# Binder design review: an antibody Fv against a sigma-70 region 2 domain protein

The target is the RNA polymerase sigma-70 region 2 domain-containing protein from unclassified Gemmatimonadota.

Target sequence: MRTSEPCDTAGNPEVPDASLVARIATKRDRQALDLLYRRHGGALYDVALGIVPDPVEARRSVAWVFRQAWRTPALFGSTLVPVSAWLVELTRTDACARARNHRSNGNGQIRQAETSRDGVAQRRRAEP

Starting binder, heavy chain (HC) and light chain (LC), each numbered sequentially: VH: EVQLVQSGAEVKKPGASVKVSCKASGYTSTFATIYWVRQAPGQGLEWIGEIQLLSRGKNFNEKFKSRATLTVDTSTSTAYLELSSLRSEDTAVYYCARTLVTTYWGQGTLVTVSS VL: DIQMTQSPSSLSASVGDRVTITCKASQNIYDDLAWFQQKPGKAPKGLIRSASLLLSGVPSRFSGSGSGTDFTLTISSLQPEDFATYYCQQDDSPPYTFGQGTKVEIK

Computed backbone of the complex, before any changes:
């Protein structure tokens, strides 16, 4: 059932995501992280950009997600949920928080509202 | 909005164990993680460890790793910290916090360890 | 372990003052820094995550900046309810260490 580990380099799409996460967790394998990023980064960027329509913030969201995979790989991985679903959900949640801050900064007038809408009173570039 | 409600204060003797509970209510993503943090009287904050709600993956501050156990009961939405071999230096308020992108804190549980 | 050093350890200020608190990490933590407020006898309250992202319900007079190793929390116009102790925390790599705290007191 289990085959030998592939003797693999970055860019091989046949290595399962779970194996890459395990290599990060057990060996601090930077190449495994790079491969996860190459495989998923573009799709995660598109998800983030669809939520926070600011390329800088979308890239920050994706960068943040891969830092989570690097720093806490033991928290990822479940036979119930694919690694890709973890990455997408983290991206959506982070991008939603950034979108709330983005609207507040771009809007300005809700700075003093309670709850989730307060942000830095600094106008970002207009995004029609 | 997530609310975290912790169990009540405890008084323990040295050498005993304590188990602090942290019940989440409101919306809580299973992709979130529960942190445990403590604060001794008049002191700063000290991170103990974390447990991921779905995968049950854990990380610990090495200082506590041999004595701390982190568990989650999904049927009751409750996380637990058990700390064994208690010493007087373990007297502190113990907090749970739930984090994914936003951190929500429980109200704290005072644990007093005295002879 | 990543050491987090806050400056100052305490300060005295008046209502309306602009207050700046700094936090320095012993190594690059990107923007993986959070700020918390704590009042005596109360749980900490999150203010900012990812160095500059205001959390839900936090007044806009709070702002955060910085990346890498040097970070700043600013309160643009101090209010009576802002007299508290402030902590930074890195969440880049476990253990997620806190700064020693900065107590903001009424002058």
């Amino acid at each position: 059932m289990r085959t030998s580990e592939p003797c693999d380099t970055a860019g091989n799409p046949e290595v399962p995501d779970a194996s890459l996460v395990a290599r990060i967790a057990t060996k601090r394998d930077r190449q495994a992280l790079d491969l996860l990023y190459r495989r998923h980064g573009g799709a995660l960027y598109d998800v983030a950009l669809g939520i926070v329509p600011d390329p800088v913030e979308a890239r920050r969201s994706v960068a943040w997600v891969f830092r989570q995979a690097w720093r806490t790989p033991a928290l990822f991985g479940s036979t119930l949920v694919p690694v890709s679903a973890w990455l997408v959900e983290l991206t959506r949640t982070d991008a939603c928080a950034r979108a709330r801050n983005h609207r507040s900064n771009g809007n300005g007038q809700i700075r003093q509202a309670e709850t989730s809408r307060d942000g830095v009173a600094q106008r970002r570039r207009a995004e029609p | 909005e997530v609310q975290l409600v912790q169990s009540g204060a405890e008084v323990k003797k040295p050498g005993a164990s304590v188990k602090v509970s942290c019940k989440a209510s409101g919306y809580t993503s299973t992709f979130a993680t529960i942190y445990w943090v403590r604060q001794a009287p008049g002191q700063g904050l000290e991170w103990i460890g974390e447990i991921q709600l779905l995968s049950r993956g854990k990380n610990f501050n090495e200082k506590f790793k041999s004595r701390a156990t982190l568990t989650v009961d999904t049927s009751t939405s409750t996380a637990y910290l058990e700390l064994s071999s208690l010493r007087s230096e373990d007297t502190a308020v113990y907090y749970c916090a739930r984090t994914l992108v936003t951190t929500y804190w429980g109200q704290g549980t005072l644990v007093t360890v005295s002879s | 372990d990543i050491q987090m050093t806050q400056s100052p350890s305490s300060l005295s200020a008046s209502v309306g003052d602009r207050v700046t608190i700094t936090c320095k990490a012993s190594q690059n933590i990107y923007d993986d820094l959070a700020w918390f407020q704590q009042k005596p006898g109360k749980a900490p309250k999150g203010l900012i995550r990812s160095a500059s992202l205001l959390l839900s319900g936090v007044p806009s007079r709070f702002s955060g900046s910085g990346s890498g190793t040097d970070f700043t929390l600013t309160i643009s116009s101090l209010q009576p309810e802002d007299f508290a102790t402030y902590y930074c925390q890195q969440d880049d790599s476990p253990p997620y260490t806190f700064g020693q705290g900065t107590k903001v007191e009424i002058k």

Structures and binding changes alike are computed, the latter from a prediction model's scoring of each variant's interface; nothing here was measured.

## Trial 1: HC F31N and LC D31I

HC F31, in CDR-H1, lay against target V81, A85, W86 and E89. LC D31, in CDR-L1, formed a salt bridge with target R67. Two substitutions were made to the binder: HC F31N and LC D31I. The predicted outcome for binding was a decline, and a large one, so the working design stayed as it was. Neither new residue could be placed with confidence. A likely reason is lost chemistry on both sides: asparagine is small and polar where an aromatic ring had been, and isoleucine has no charge to offer an arginine. The pair cannot be separated.

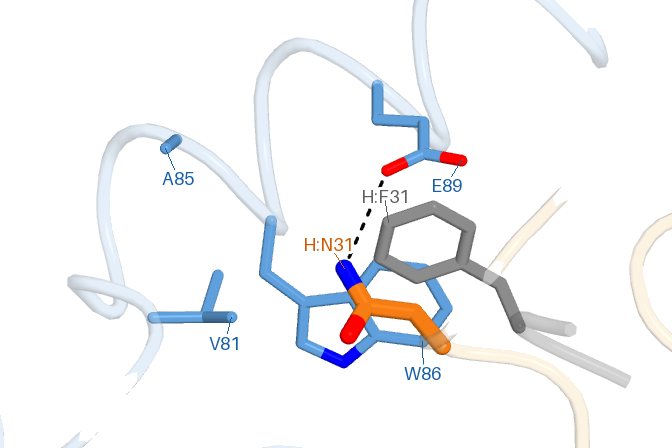
HC F31N beside target V81, A85, W86 and E89, with the old side chain gray, the new one orange and target residues blue. These views use one predicted model apiece and draw its polar contacts as dashes; the text counts only contacts that most of the models share.

## Trial 2: LC D31Q, LC L53Q and LC D92Q

LC D31 again started from its salt bridge with target R67. LC L53, in CDR-L2, packed against target R98 and N101, and LC D92, in CDR-L3, made a hydrogen bond from its backbone to target R71. Outcome of the three substitutions together: predicted to destabilize the complex with the target. They were not kept. Q31 had no steady contact, Q53 held R98 but lost N101, and Q92 kept its backbone bond and also packed on R71. The pose shifted, and HC L100 came away from target L90. Glutamine is neutral, so the lost salt bridge at position 31 probably contributed.

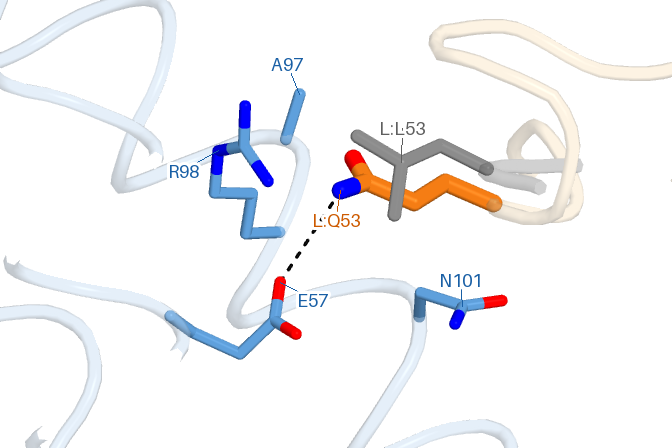
LC L53Q near target E57, A97, R98 and N101.

## Trial 3: LC L55E and LC P94L

LC L55, in CDR-L2, had no steady contact with the target. LC P94, in CDR-L3, packed on target T72. Following L55E and P94L, the target was predicted to be bound better than by the working design, and both substitutions were carried forward. L94 still packed on T72, and E55 still touched nothing steadily. The pose shifted, and LC R49 no longer sat close to the like-charged target R98, which may have eased some repulsion. Otherwise the contacts do not explain the gain.

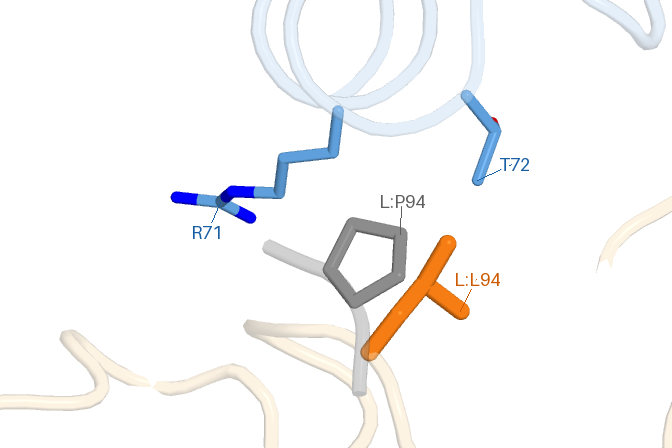
LC P94L near target R71 and T72.

## Trial 4: HC K58R, LC D32S and LC L94I

HC K58, in CDR-H2, only grazed target A74 and L75. LC D32, in CDR-L1, held a salt bridge with target R67, and LC L94 packed on T72. With K58R, D32S and L94I made, the binder was predicted to bind the target much worse, and the working design was retained. R58 and I94 had no steady contacts, and S32 merely brushed R67. The heavy chain also lost ground: F31 left A85, E50 left L75, and S55 lost its side-chain hydrogen bond to the backbone of L75. Serine cannot replace aspartate's charge beside an arginine, which is one plausible cause among three changes.

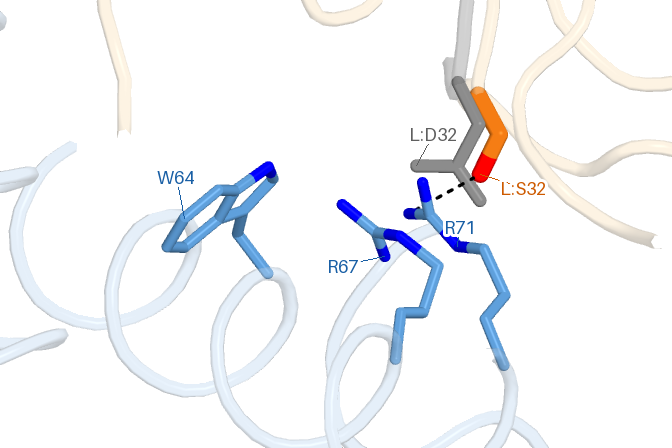
LC D32S near target W64, R67 and R71.

## Trial 5: HC S55V and LC E55D

HC S55, in CDR-H2, used its side chain to hydrogen-bond the backbone of target L75. LC E55 had no steady contact. In terms of predicted binding, S55V with E55D was a long step backward from the working design, which remained in place. V55 packed on target S78 instead, while D55 still touched nothing steadily. The pose shifted, with HC F31 losing A85 and HC E50 losing L75. Valine's side chain cannot hydrogen-bond, so the missing bond to L75 is the likelier explanation, though the two substitutions were not tested apart.

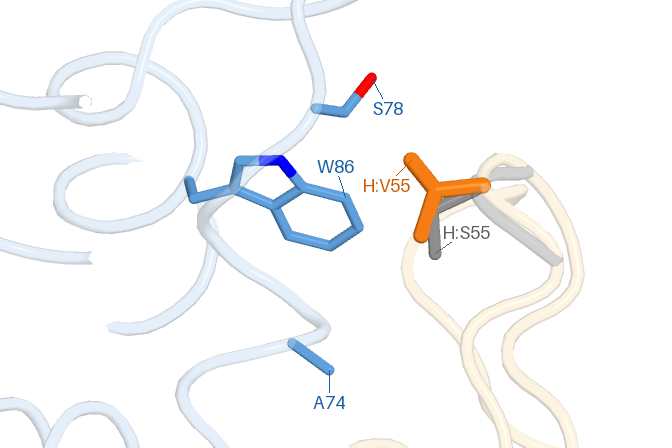
HC S55V near target A74, S78 and W86, with the old binder laid onto the new pose.

## Trial 6: HC N59S, LC L54N and LC Y96W

HC N59, in CDR-H2, lightly touched target T72, A74 and L75. LC L54, in CDR-L2, made a backbone hydrogen bond to target N101, and LC Y96, in CDR-L3, lightly touched T72. The binder was changed at all three positions: N59S, L54N and Y96W. The predicted outcome for binding was a decline, again large, and none was adopted. S59 lost its contacts, yet N54 bonded through its backbone to both R100 and N101, and W96 packed on T72. Elsewhere, HC F31 lost A85, HC E50 lost L75, and the side-chain bond of HC S55 moved from the backbone of L75 to that of A74. The light-chain contacts held up locally, so they do not explain the result; the heavy-chain shift may.

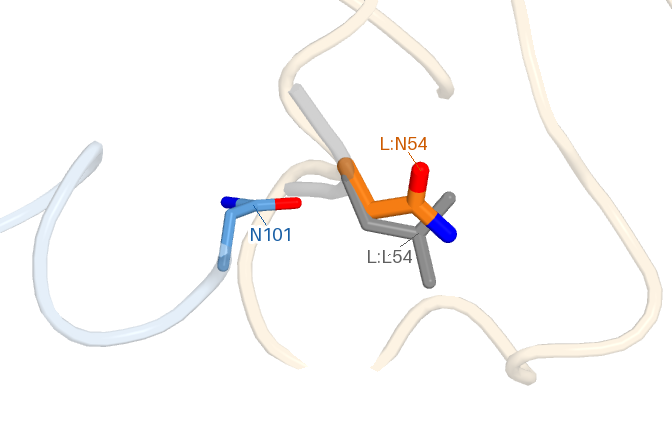
LC L54N near target N101.

## Trial 7: HC F31K, HC Q52Y and HC L54M

HC F31 packed on target V81, A85, W86 and E89. In CDR-H2, HC Q52 packed on L75 and W86, and HC L54 on V81. Outcome of F31K, Q52Y and L54M: predicted to destabilize the complex with the target severely, leaving the working design unchanged. K31 gained a salt bridge with E89 and stayed on W86, but gave up V81 and A85. Y52 packed on T72 and L75 and lost W86, while M54 reached both V81 and W86. HC E50 lost L75, and HC L100 lost T93. The new charge pair apparently did not make up for the lost aromatic packing, although Q52Y may share the blame.

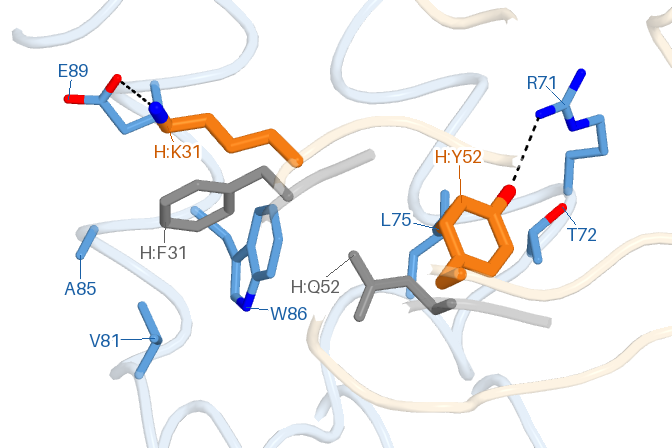
HC F31K and Q52Y near target R71, T72, L75, V81, A85, W86 and E89.

## Trial 8: HC Q52S and LC Y30L

HC Q52 packed on target L75 and W86. LC Y30, in CDR-L1, packed on target R67. Following Q52S and Y30L, the target was predicted to be bound better than by the working design, so both became part of it. S52 kept L75 and added a side-chain hydrogen bond to its backbone, while giving up W86. L30 packed on R67 and also on R125. The new bond and the wider light-chain packing both fit the gain, but their shares are unknown.

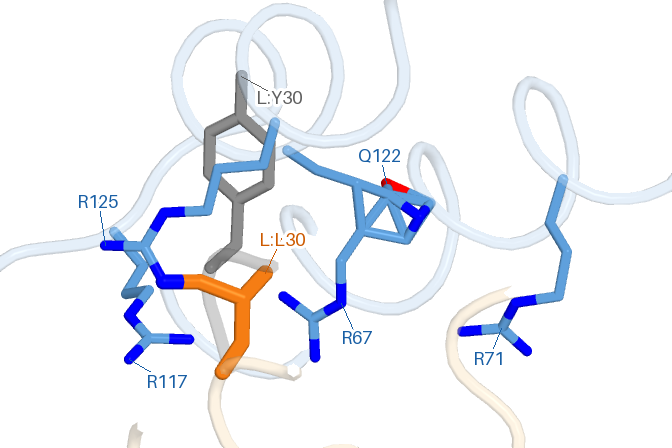
LC Y30L near target R67, R71, R117, Q122 and R125.

## Trial 9: HC L54F, LC L30I and LC D32S

HC L54 packed on target V81, LC L30 on R67 and R125, and LC D32 now formed salt bridges with both R67 and R71. With L54F, L30I and D32S made, the binder was predicted to bind the target far worse, and the working design stood. F54 made only slight contact with S78, L80 and V81, I30 had no steady contact, and S32 just touched R67. HC S52 lost its bond to L75, HC L100 lost T93, and LC D92 lost its backbone bond to R71, although LC Y96 gained a hydrogen bond there. Removing a negative charge from between two arginines is a likely contributor.

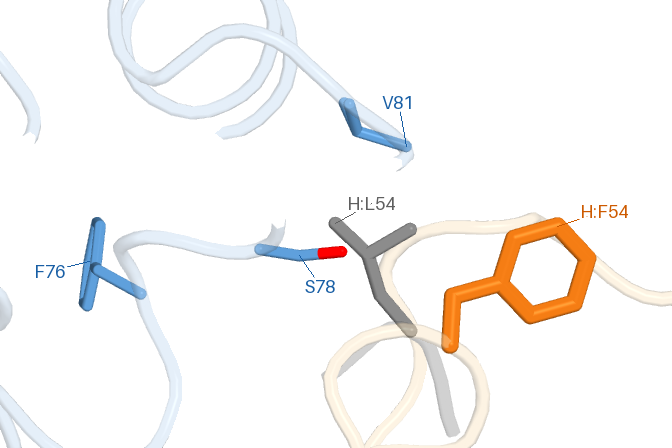
HC L54F near target F76, S78 and V81.

## Trial 10: HC F31T and LC D92T

HC F31 still covered target V81, A85, W86 and E89, and LC D92 bonded through its backbone to R71. In terms of predicted binding, F31T with D92T was a step backward from the working design, and neither was kept. T31 packed on W86 alone, while T92 retained the backbone bond. The pose shifted: HC S52 and S55 both lost their bonds to the backbone of L75, and HC L100 traded T93 for W86. Threonine is probably too small to cover what phenylalanine covered.

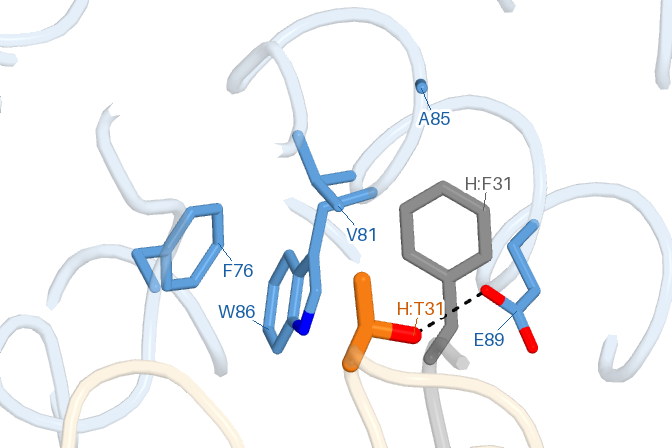
HC F31T near target F76, V81, A85, W86 and E89.

## Trial 11: LC L30N, LC D32K and LC L53F

LC L30 packed on target R67 and R125, LC D32 paired with R67 and R71, and LC L53 packed on R98 and N101. Three light-chain substitutions were made: L30N, D32K and L53F. The predicted outcome for binding was a steep decline, and the working design was unaltered. None of the new residues could be placed with confidence. Lysine would bring positive charge towards two arginines, so repulsion is a reasonable suspicion, but the other two changes cannot be cleared.

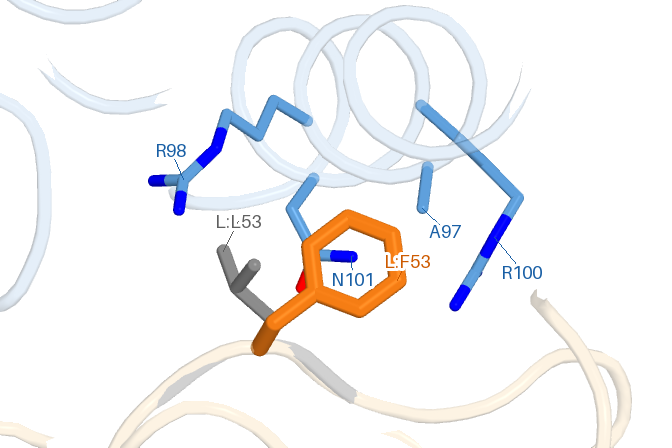
LC L53F near target A97, R98, R100 and N101, with the variant laid onto the earlier design's pose.

## Trial 12: HC S55N and LC D32N

HC S55 hydrogen-bonded through its side chain to the backbone of target L75, and LC D32 held its salt bridges with R67 and R71. Outcome of S55N and D32N: predicted to destabilize the complex with the target by a wide margin. Both were dropped. N55 bonded to the backbone of A74, F76 and G77 and packed on L75, so that side was not short of contacts. N32 only skimmed R67. Asparagine is close to aspartate in size but uncharged, which suggests that the charge at LC 32 matters, not just its shape.

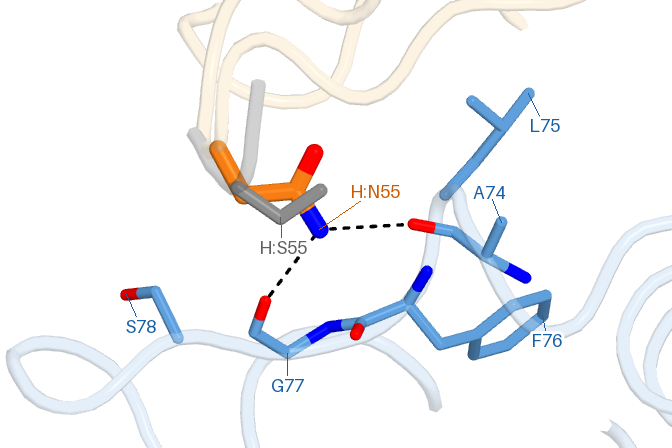
HC S55N near target A74, L75, F76, G77 and S78.

## Trial 13: LC D91Y and LC S93D

Both positions are in CDR-L3. LC D91 made a backbone hydrogen bond to target R71, and LC S93 lightly touched the same residue. Following D91Y and S93D, the target was predicted to be bound much worse than by the working design, which was kept. Y91 retained the backbone bond, and D93 touched R71 no more than before. The losses were on the heavy chain: S52's bond to L75 and V101's packing on W64. Tyrosine's bulk may have disturbed the fit, but the contacts do not settle it.

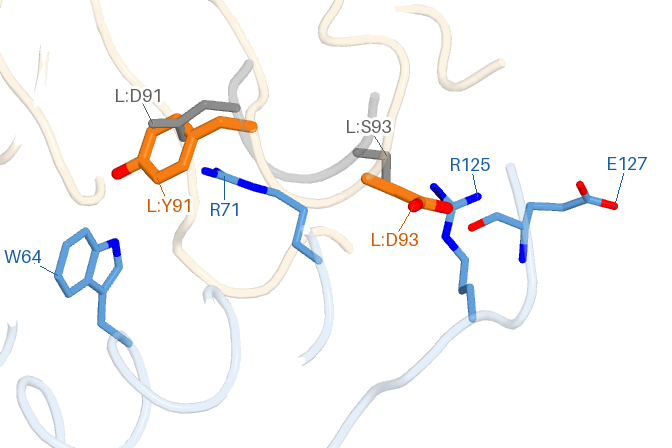
LC D91Y and S93D near target W64, R71, R125 and E127.

## Trial 14: LC S52W and LC D91Q

LC S52, in CDR-L2, lightly touched target N101, and LC D91 made its backbone bond to R71. With S52W and D91Q made, the binder was predicted to bind the target about equally well, and the working design was not replaced. W52 packed on E57, N101 and R111, whereas Q91 was reduced to a light touch on R71. HC S55 added a side-chain bond to the backbone of A74. The extra aromatic packing may have offset the weaker hold on R71.

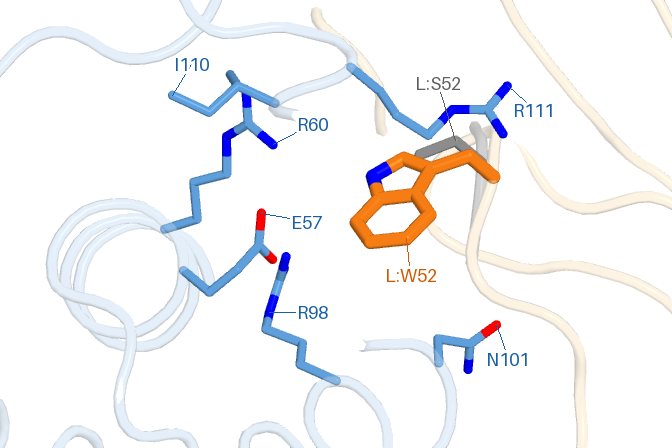
LC S52W near target E57, R60, R98, N101, I110 and R111.

## Trial 15: HC T30P, LC D92N and LC S93E

HC T30, in CDR-H1, had no steady contact. LC D92 bonded through its backbone to target R71, and LC S93 lightly touched R71. In terms of predicted binding, T30P, D92N and S93E together were an improvement over the working design, and all three were carried forward. P30 still touched nothing steadily, N92 lightly touched R67 and R71, and E93 grazed R71. The pose shifted: LC D91 gained a salt bridge with R71, LC Y96 a hydrogen bond to it, and HC S55 packing on W86. HC S52 lost its bond to L75, HC L100 lost L90, and HC V101 lost W64. The stronger grip on R71 is the likeliest source of the gain, though no single substitution can claim it.

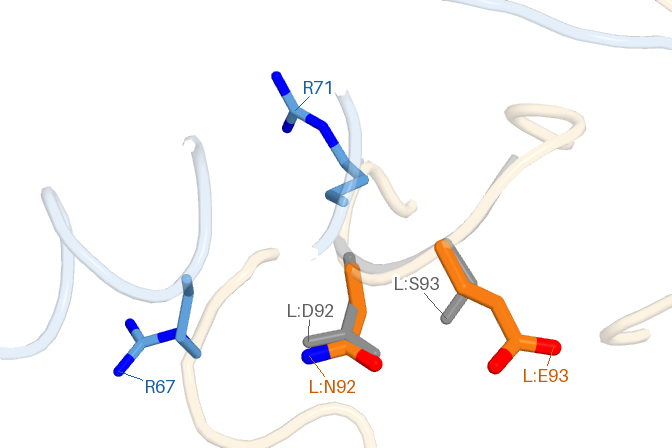
LC D92N and S93E near target R67 and R71, with the old binder laid onto the new pose.

## The final design

The design left by trial 15 was the overall best, and was predicted to bind far better than the start. It carries HC T30P and Q52S, and LC Y30L, L55E, D92N, S93E and P94L.

Final binder: VH: EVQLVQSGAEVKKPGASVKVSCKASGYTSPFATIYWVRQAPGQGLEWIGEISLLSRGKNFNEKFKSRATLTVDTSTSTAYLELSSLRSEDTAVYYCARTLVTTYWGQGTLVTVSS VL: DIQMTQSPSSLSASVGDRVTITCKASQNILDDLAWFQQKPGKAPKGLIRSASLLESGVPSRFSGSGSGTDFTLTISSLQPEDFATYYCQQDNELPYTFGQGTKVEIK

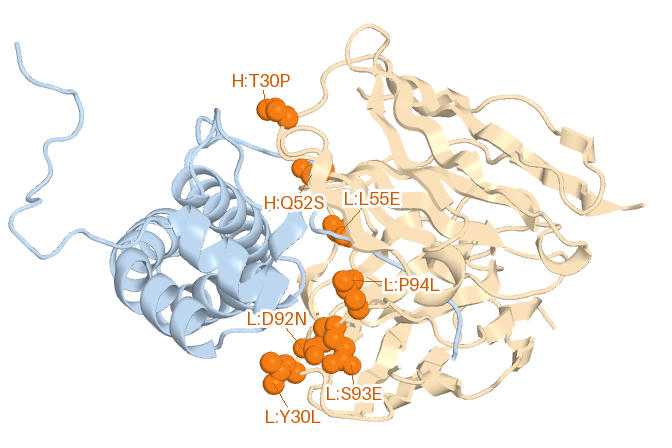
The whole final complex, target pale blue and binder pale orange, with side chains that differ from the start as orange spheres.

## What this target wants from a binder

The predictions favor a heavy chain that covers the target's hydrophobic patch around L75, V81, A85 and W86. HC 31 appears to need a large aromatic: asparagine, lysine and threonine all appeared in declines. HC 55 favors serine, small and able to hydrogen-bond; valine and asparagine both came with large losses. At HC 52, serine accompanied a gain and tyrosine a loss. Leucine at HC 54 is the safe choice, since methionine and phenylalanine appeared only in losing sets.

The light chain faces arginines, and the predictions favor acidic side chains there. Every replacement of LC D32 (serine twice, lysine, asparagine) came with a large decline, and both replacements of D31 with a decline. Each had company, but the pattern is consistent. LC D91 is less strict: glutamine was tolerated alongside S52W, while tyrosine was not alongside S93D. Leucine suits LC 30 and 94, where isoleucine fared badly in mixed sets, and also LC 53, where glutamine and phenylalanine did. LC R49, paired with target D94, was never varied and is best left alone.

What to avoid, then, is small or polar residues at HC 31, loss of the hydrogen-bonding serine at HC 55, and neutral or positive side chains at LC 31 and 32. Most substitutions were tested in groups, so single changes at these positions would be the most informative next step.